A binder for this site on MraZ, a transcriptional regulator from an Acidobacteriota bacterium, had to suit a chemically mixed surface. Leucine, valine and aromatic side chains offered nonpolar contact, exposed backbone offered hydrogen bonds, and charged residues of both signs lay around them. The effects on binding described here, like the structures, were computed, and none was measured.

Target sequence: MLFGSFPVTIDEKFRLKIPAKFRRELPEAVYVTSDDGSCAHIYPMPVWERFAQKFLEPPRMDPAKQKYQEITSYYGLVTEMDPQGRVLIPHPLREDAELAGEVMVFGRQDHLVVWNNERIRKRLKESPLTNEDRERLAQLGF

Starting binder: DRDDKEEEITDFLQRLQRPFLANFWRFVERADREGDEEKFKEAEVAMREHFRQILELRRELLREI

Backbone model:
Amino acid sequence: MLFGSFPVTIDEKFRLKIPAKFRRELPEAVYVTSDDGSCAHIYPMPVWERFAQKFLEPPRMDPAKQKYQEITSYYGLVTEMDPQGRVLIPHPLREDAELAGEVMVFGRQDHLVVWNNERIRKRLKESPLTNEDRERLAQLGF
Amino acid sequence: DRDDKEEEITDFLQRLQRPFLANFWRFVERADREGDEEKFKEAEVAMREHFRQILELRRELLREI
């Protein structure tokens, strides 16, 4: 399982070097996509194939599922890490998520999430845990 | 240079994948309207085969640079 976060610098050729700790747990083939263009998601291809089966399950014509499928197809590309463990993020996602320079790579159990460093810092500052969130987390055993 | 060629290949492959996915989802929509459950097994196989073909084409194009 993939946990933790690591800072990475993306160079002027836009290659993202996957942290060695995560690289050892990833196959060569990955699906790179996004839910909304705010950050990149990098899935092992077997994980993506299993997740994508949900689009083929009823209700198949749900408007939210159709929209989500369109977005993840627009940003998405099946690709591979190179021998140095680098991935090239497709241009539309790279632009919309501002994936250049300083980024943070997060493990999210079965895939990776990549945030522009300034964006994730701002997101965390602007959306702290509320008291309501803390109460809910306590109910869940945190 | 080699990195610029890889970027061109990546853009090209994404442009190939998008129309496939658009047609794929129209097929799924038709199969759902018709209630033909066997077509969803065919759709799953077609999706995996398409991803395999994109990876094979990527490997082929990269060997030429």
């Amino acid at each position: 399982m993939l946990f933790g976060s690591f800072p990475v610098t993306i160079d002027e050729k836009f290659r993202l070097k996957i942290p060695a700790k995560f690289r050892r747990e990833l196959p060569e083939a990955v699906y790179v996509t996004s839910d909304d263009g705010s950050c990149a998601h990098i899935y092992p291809m077997p994980v993506w194939e299993r997740f994508a089966q949900k689009f083929l399950e009823p209700p198949r014509m749900d408007p939210a599922k159709q929209k989500y499928q369109e977005i993840t197809s627009y940003y998405g590309l099946v690709t591979e890490m190179d021998p140095q463990g680098r991935v090239l993020i497709p241009h539309p996602l790279r632009e919309d998520a501002e994936l250049a320079g300083e980024v943070m790579v997060f493990g999210r159990q079965d895939h990776l999430v990549v945030w522009n460093n300034e964006r994730i810092r701002k997101r965390l500052k602007e959306s702290p845990l509320t008291n309501e969130d803390r109460e809910r987390l306590a109910q869940l055993g945190f | 240079d080699r990195d610029d060629k890889e970027e061109e290949i990546t853009d090209f492959l994404q442009r190939l994948q998008r129309p496939f996915l658009a047609n794929f989802w129209r097929f799924v929509e038709r199969a759902d309207r018709e209630g033909d459950e066997e077509k969803f097994k065919e759709a799953e196989v077609a999706m995996r085969e398409h991803f395999r073909q994109i990876l094979e084409l990527r490997r082929e194009l990269l060997r030429e640079i």

The binder was a 65-residue minibinder with two helices. The first ran from the target's Lys13 and Arg15, past Leu88 and Leu77, to Leu56 and Arg60. The second returned past the target's Trp48 to the strand bearing Val78, Thr79 and Glu80. Each round made one or two swaps in the working design, meaning the best binder so far, and was judged against it.

Round 1 put histidine in place of Glu6 and glutamine in place of Asp32, both in the first helix, and came out behind in the prediction. Glu6 had formed a salt bridge with the target's Arg15, and Asp32 another with its Arg60. The histidine lay against the target's Leu88 instead, while the glutamine kept only a contact with Met61. Removing acids from beside arginines was a plausible cost, though neither swap was tested alone.

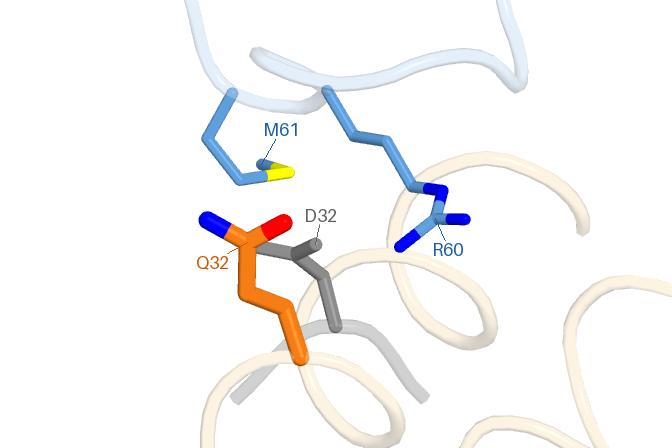
Glutamine in place of Asp32 near the target's Arg60 and Met61, with the old side chain gray, the new one orange and target residues blue. Here and below, any dashes link polar atoms that lie close in one sampled model; a bond that most other predictions lack is treated as absent in the text.

With valine in place of Thr10 in the first helix and isoleucine in place of Leu55 in the second, round 2 gave a poorer predicted binder. Valine kept threonine's contact with the target's Leu88 and added Leu77. Isoleucine met the same target residues as leucine had: Ala29, Val78, Thr79 and Glu80. The binder's Phe51 lost the target's Tyr31, but the contacts offered no clear explanation.

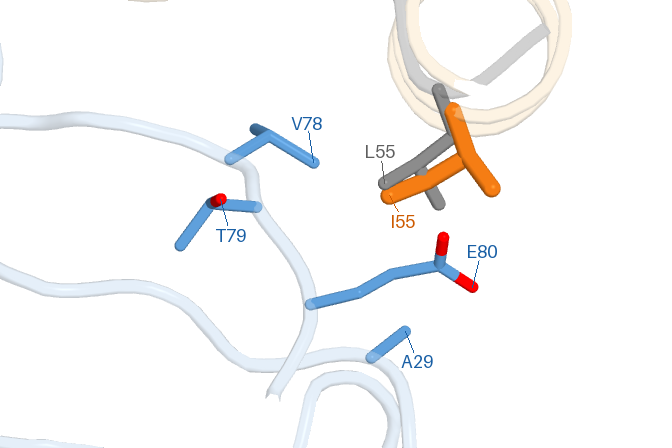
Isoleucine in place of Leu55, with the target's Ala29, Val78, Thr79 and Glu80.

Round 3 tried leucine in place of Val28, late in the first helix, and the modelled interface deteriorated. Both side chains rested against the target's Leu56, so the extra carbon found no new partner. Meanwhile the binder's Asp32, one turn along, lost its salt bridge to the target's Arg60. The longer side chain may have disturbed that pairing.

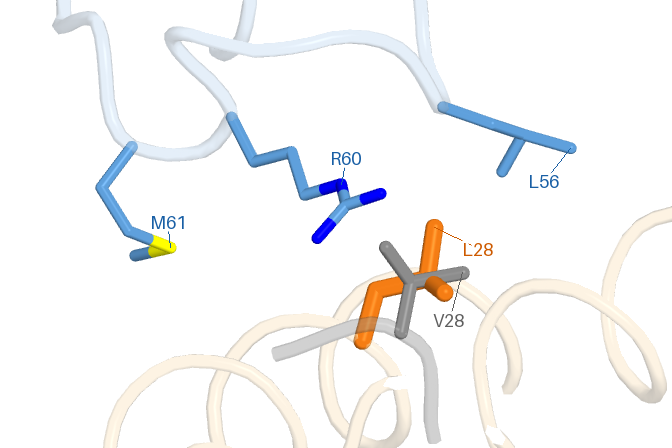
Leucine in place of Val28, with the target's Leu56, Arg60 and Met61.

In round 4, leucine in place of Gln17 in the first helix and glutamate in place of Phe40 in the second came out far behind in the prediction. Gln17 had touched the target's Leu77 and hydrogen-bonded to the backbone of Gly76 and Val78. Leucine, unable to make such bonds, met the target's Tyr31 instead. Glu40 kept phenylalanine's contact with the target's Arg60 and added a salt bridge, but the binder's Glu37 lost its own bridge to that arginine. A greasy group beside polar backbone or the loss of the aromatic ring could have been responsible.

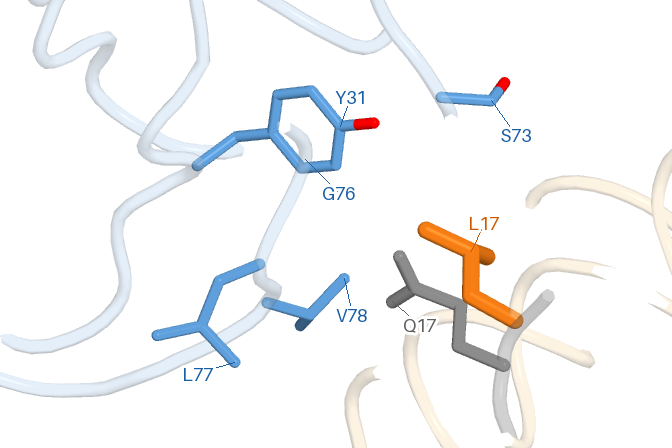
Leucine in place of Gln17, with the target's Tyr31, Gly76, Leu77 and Val78.

Round 5 combined leucine in place of Trp25 with leucine in place of Met47, and predicted binding stayed about level. In the first helix, the broad tryptophan ring had covered the target's Phe55, Leu56 and Gln69, of which leucine reached only Gln69. In the second, the contact of position 47 with the target's Ala52 became faint. Gains elsewhere, including a salt bridge from the binder's Arg58 to the target's Glu80, may have compensated.

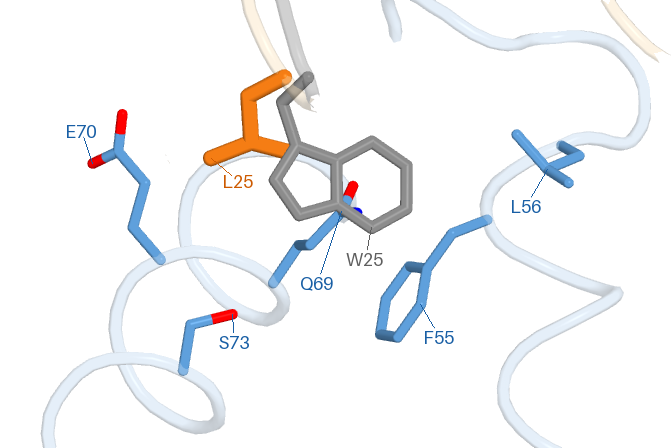
Leucine in place of Trp25, with the target's Phe55, Leu56 and Gln69.

Isoleucine in place of Arg59, late in the second helix, made the design of round 6 a poorer predicted binder. Arginine had lain along the target's Glu80 and formed a salt bridge with it, whereas the short, uncharged isoleucine hardly reached it. No other contact changed, which pointed to that charge pair as a useful part of the interface.

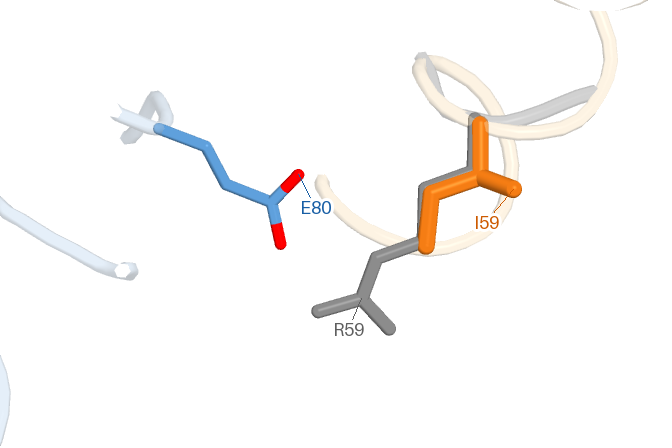
Isoleucine in place of Arg59, with the target's Glu80.

Round 7 placed leucine in place of Arg48, midway along the second helix, with little change in the prediction. This arginine had touched the target's Glu49 without forming a salt bridge, and leucine preserved the contact. Unlike Arg59, it appeared to contribute little through its charge.

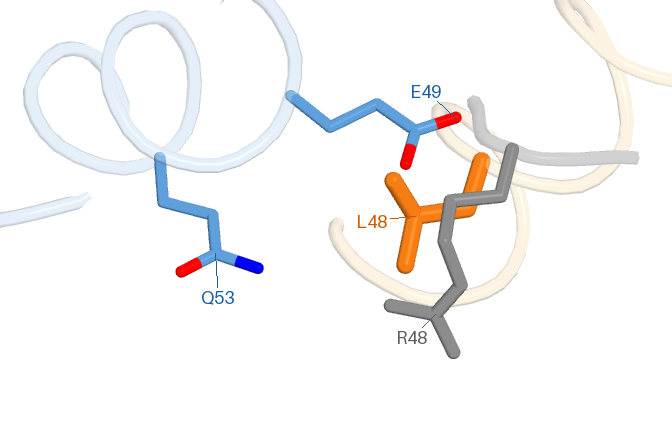
Leucine in place of Arg48, with the target's Glu49 and Gln53.

For round 8, methionine in place of Leu13 in the first helix left the modelled interface about as good as before. Leucine had only grazed the target's Leu77, and the more flexible methionine found no lasting partner. There was apparently little to lose at this position.

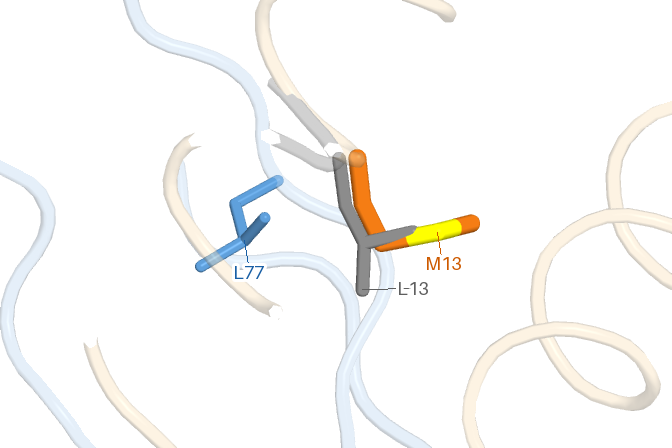
Methionine in place of Leu13, with the target's Leu77.

Round 9 introduced histidine in place of Asp11 in the first helix and isoleucine in place of Arg58 in the second, and the design fell far behind in the prediction. Asp11 had been in slight contact with the target's His91, while Arg58 had hydrogen-bonded to its Thr79, something isoleucine's side chain could not do. The variant could not be placed reliably on the target, so there were no new contacts to interpret.

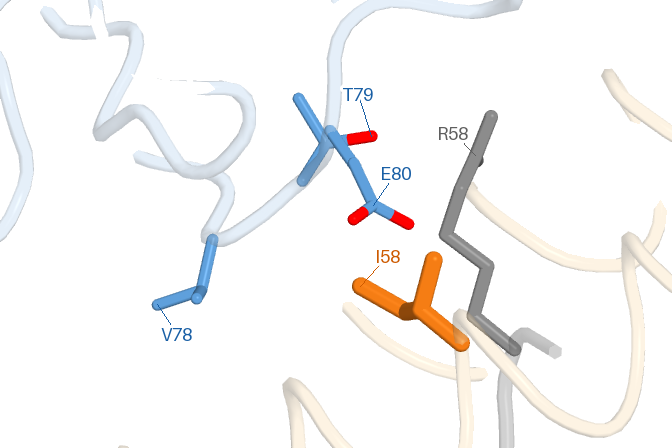
Isoleucine in place of Arg58, with the target's Val78, Thr79 and Glu80.

Phenylalanine in place of Gln14, in the first helix, came out roughly even in the prediction for round 10. Glutamine had touched the target's Pro90 and hydrogen-bonded to the backbone of Tyr75 and Gly76. The ring instead settled against the target's Gly76, Leu77 and Pro92, seemingly trading hydrogen bonds for nonpolar contact of similar worth. The starting binder was still the working design.

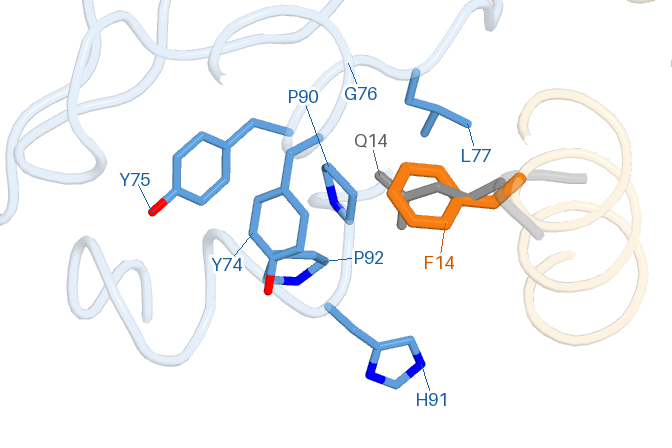
Phenylalanine in place of Gln14, with the target's Tyr75, Gly76, Leu77, Pro90 and Pro92.

Round 11 used alanine in place of Asp3 and lysine in place of Glu44, and the modelled interface improved. At the start of the first helix, Asp3 had touched the target's Lys13 and held Arg15 through a salt bridge and a backbone hydrogen bond. Alanine kept only the Lys13 contact. In the second helix, Glu44 had hydrogen-bonded to the target's Gln53, whereas lysine lay against Leu56, as the binder's Ala43 now did too. More nonpolar cover of that leucine may have outweighed the lost polar contacts, but neither swap could be credited separately. Both entered the working design.

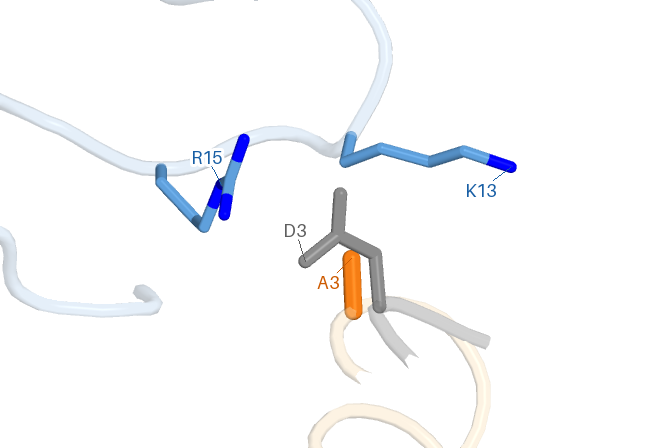
Alanine in place of Asp3, with the target's Lys13 and Arg15.

Glutamine in place of Lys44 and asparagine in place of Arg58, both in the second helix, made round 12 a much poorer predicted binder. Gln44 kept the contact with the target's Leu56 and regained a hydrogen bond to Gln53. Asn58, much shorter than arginine, lost the hydrogen bond to the target's Thr79 and only brushed that residue and Glu80. Position 58 was the likelier source of the decline, although the paired swaps left this unproven.

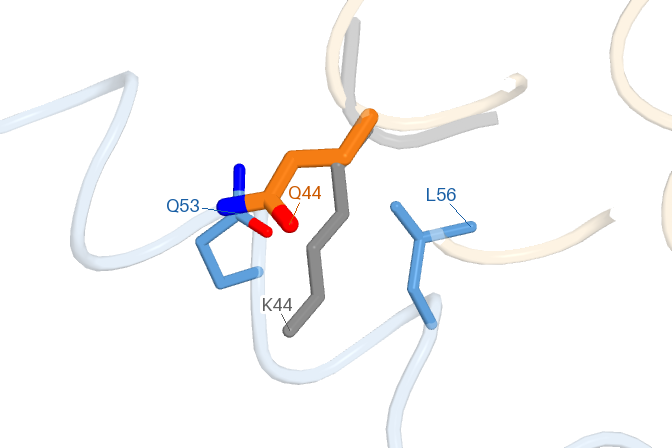
Glutamine in place of Lys44, with the target's Gln53 and Leu56.

In round 13, serine in place of Gln17 came out ahead in the prediction. In the working design, glutamine had retained its hydrogen bond to the backbone of the target's Gly76. Serine gave that up and merely skimmed Leu77. Elsewhere on the first helix, Gln14 gained contact with the target's Leu77, Trp25 a hydrogen bond to its Ser73, and Glu29 one to its Gln66. A small polar residue may have let the helix settle better, which would also fit the poor showing of the design with the bulkier leucine here. Ser17 was carried forward.

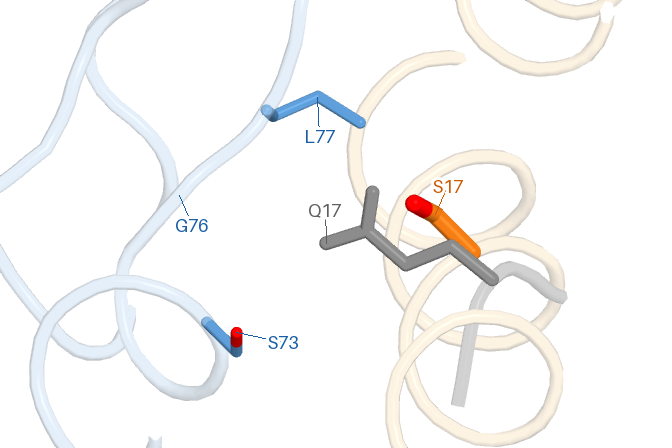
Serine in place of Gln17, with the target's Ser73, Gly76 and Leu77.

Round 14 tested aspartate in place of Glu7, early in the first helix, and predicted binding was essentially unchanged. The shorter acid still touched the target's Leu88 and formed the salt bridge to Arg94, so either length seemed to serve.

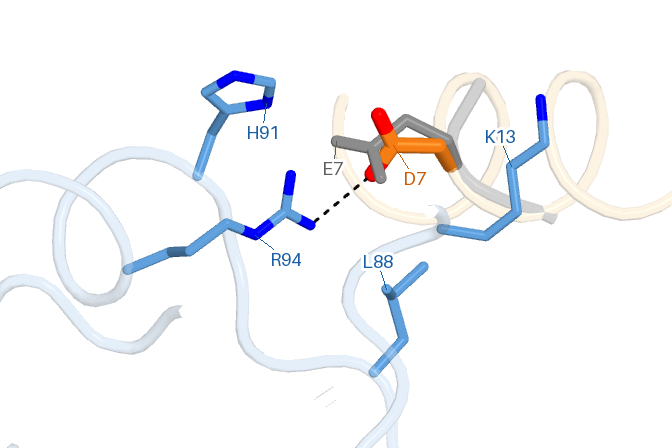
Aspartate in place of Glu7, with the target's Leu88 and Arg94.

The modelled interface deteriorated in round 15, which had glutamate in place of Asp4 and alanine in place of Thr10, both early in the first helix. Despite its matching charge, Glu4 lost aspartate's salt bridge to the target's Lys13. Threonine had sat against the target's Leu88 and Pro90, while the smaller alanine made only glancing contact with Leu77 and Leu88. Either loss could have mattered.

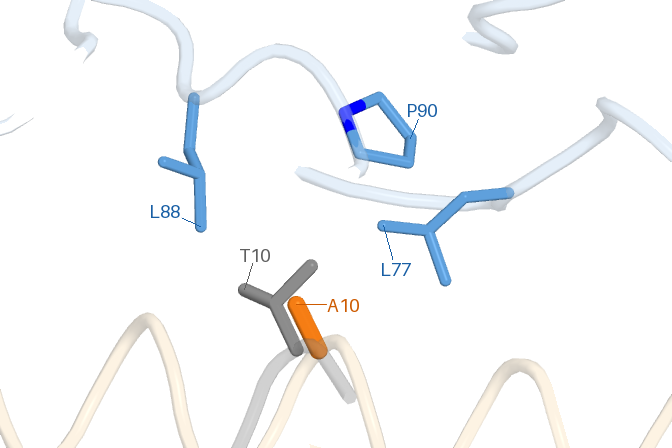
Alanine in place of Thr10, with the target's Leu77, Leu88 and Pro90.

Round 16, with tyrosine in place of Asp4 and histidine in place of Leu21, came out behind in the prediction. Tyrosine gave up the salt bridge to the target's Lys13 and found nothing steady in return. Farther along the first helix, histidine touched the target's Ser73 as leucine had, but the binder's Trp25 moved its hydrogen bond from that serine to the target's Gln69. The missing Lys13 bridge was shared with the previous round, suggesting a common cause without isolating it.

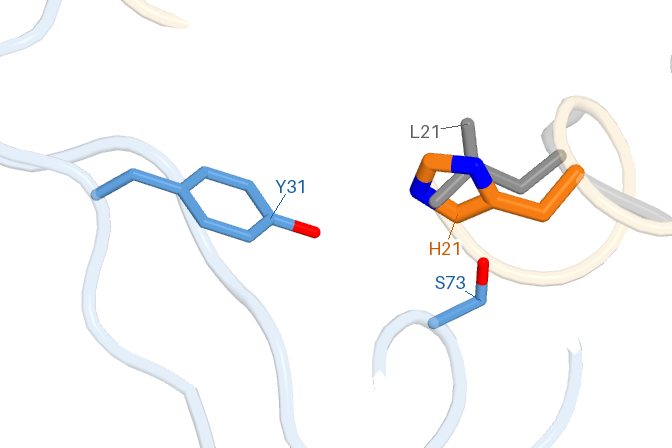
Histidine in place of Leu21, with the target's Tyr31 and Ser73.

Round 17 reversed charges with lysine in place of Glu29 and glutamate in place of Arg58, and the modelled interface deteriorated sharply. In the first helix, Lys29 preserved the contact with the target's Met61 and the hydrogen bond to Gln66. In the second, Glu58 still hydrogen-bonded to the target's Thr79 and added a bond to the backbone of Glu80, but it brought a negative charge close to that acid. Repulsion was a likely cost, and the bond to Thr79 had not been enough to sustain the design.

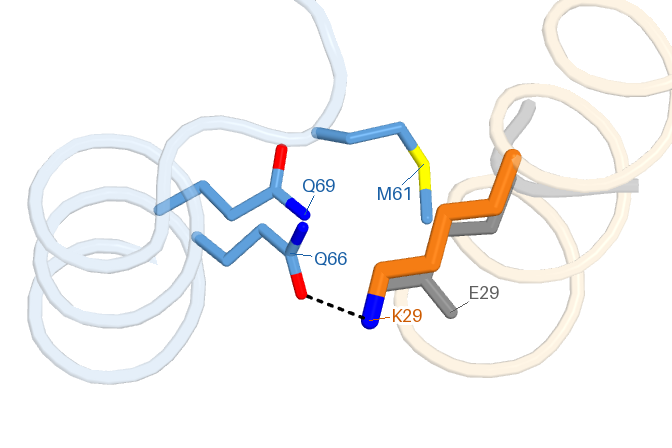
Lysine in place of Glu29, with the target's Met61, Gln66 and Gln69.

The best design overall was the one from round 13, carrying alanine in place of Asp3, serine in place of Gln17 and lysine in place of Glu44. It was a better predicted binder than the start, with a confidently modelled interface.

Final binder: DRADKEEEITDFLQRLSRPFLANFWRFVERADREGDEEKFKEAKVAMREHFRQILELRRELLREI

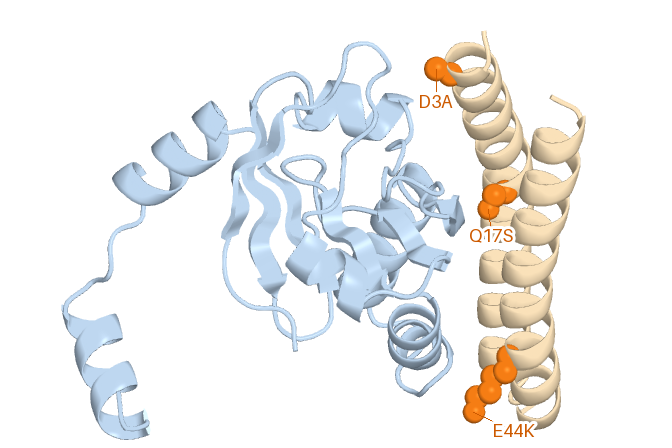
The whole final complex, with the target pale blue, the binder pale orange and the side chains that differ from the start as orange spheres.

The predictions favored long, positive side chains facing the target's Thr79 and Glu80. The binder's Arg59 was supported by a single swap, and every design lacking Arg58 fell far behind, though each carried another change. With similar caution, they favored aspartate at binder positions 4 and 32, facing the target's Lys13 and Arg60, and threonine at 10 beside its Leu88. Either acid served at position 7 against the target's Arg94.

Between these charges, the predictions favored modest size: serine at binder position 17, and valine over leucine at 28 against the target's Leu56. The binder's Phe24 and Phe51, never varied, supplied nonpolar contact with the target's Leu56 and the patch around Trp48 and Val78, which Leu55 also touched. Ala3 and Lys44 helped as a pair, while positions 13, 14 and 48 tolerated the alternatives tried. What the predictions argued against was removing positive charge or adding negative charge near the target's Glu80, and enlarging the binder's side chain at 28 or returning to a bulky one at 17.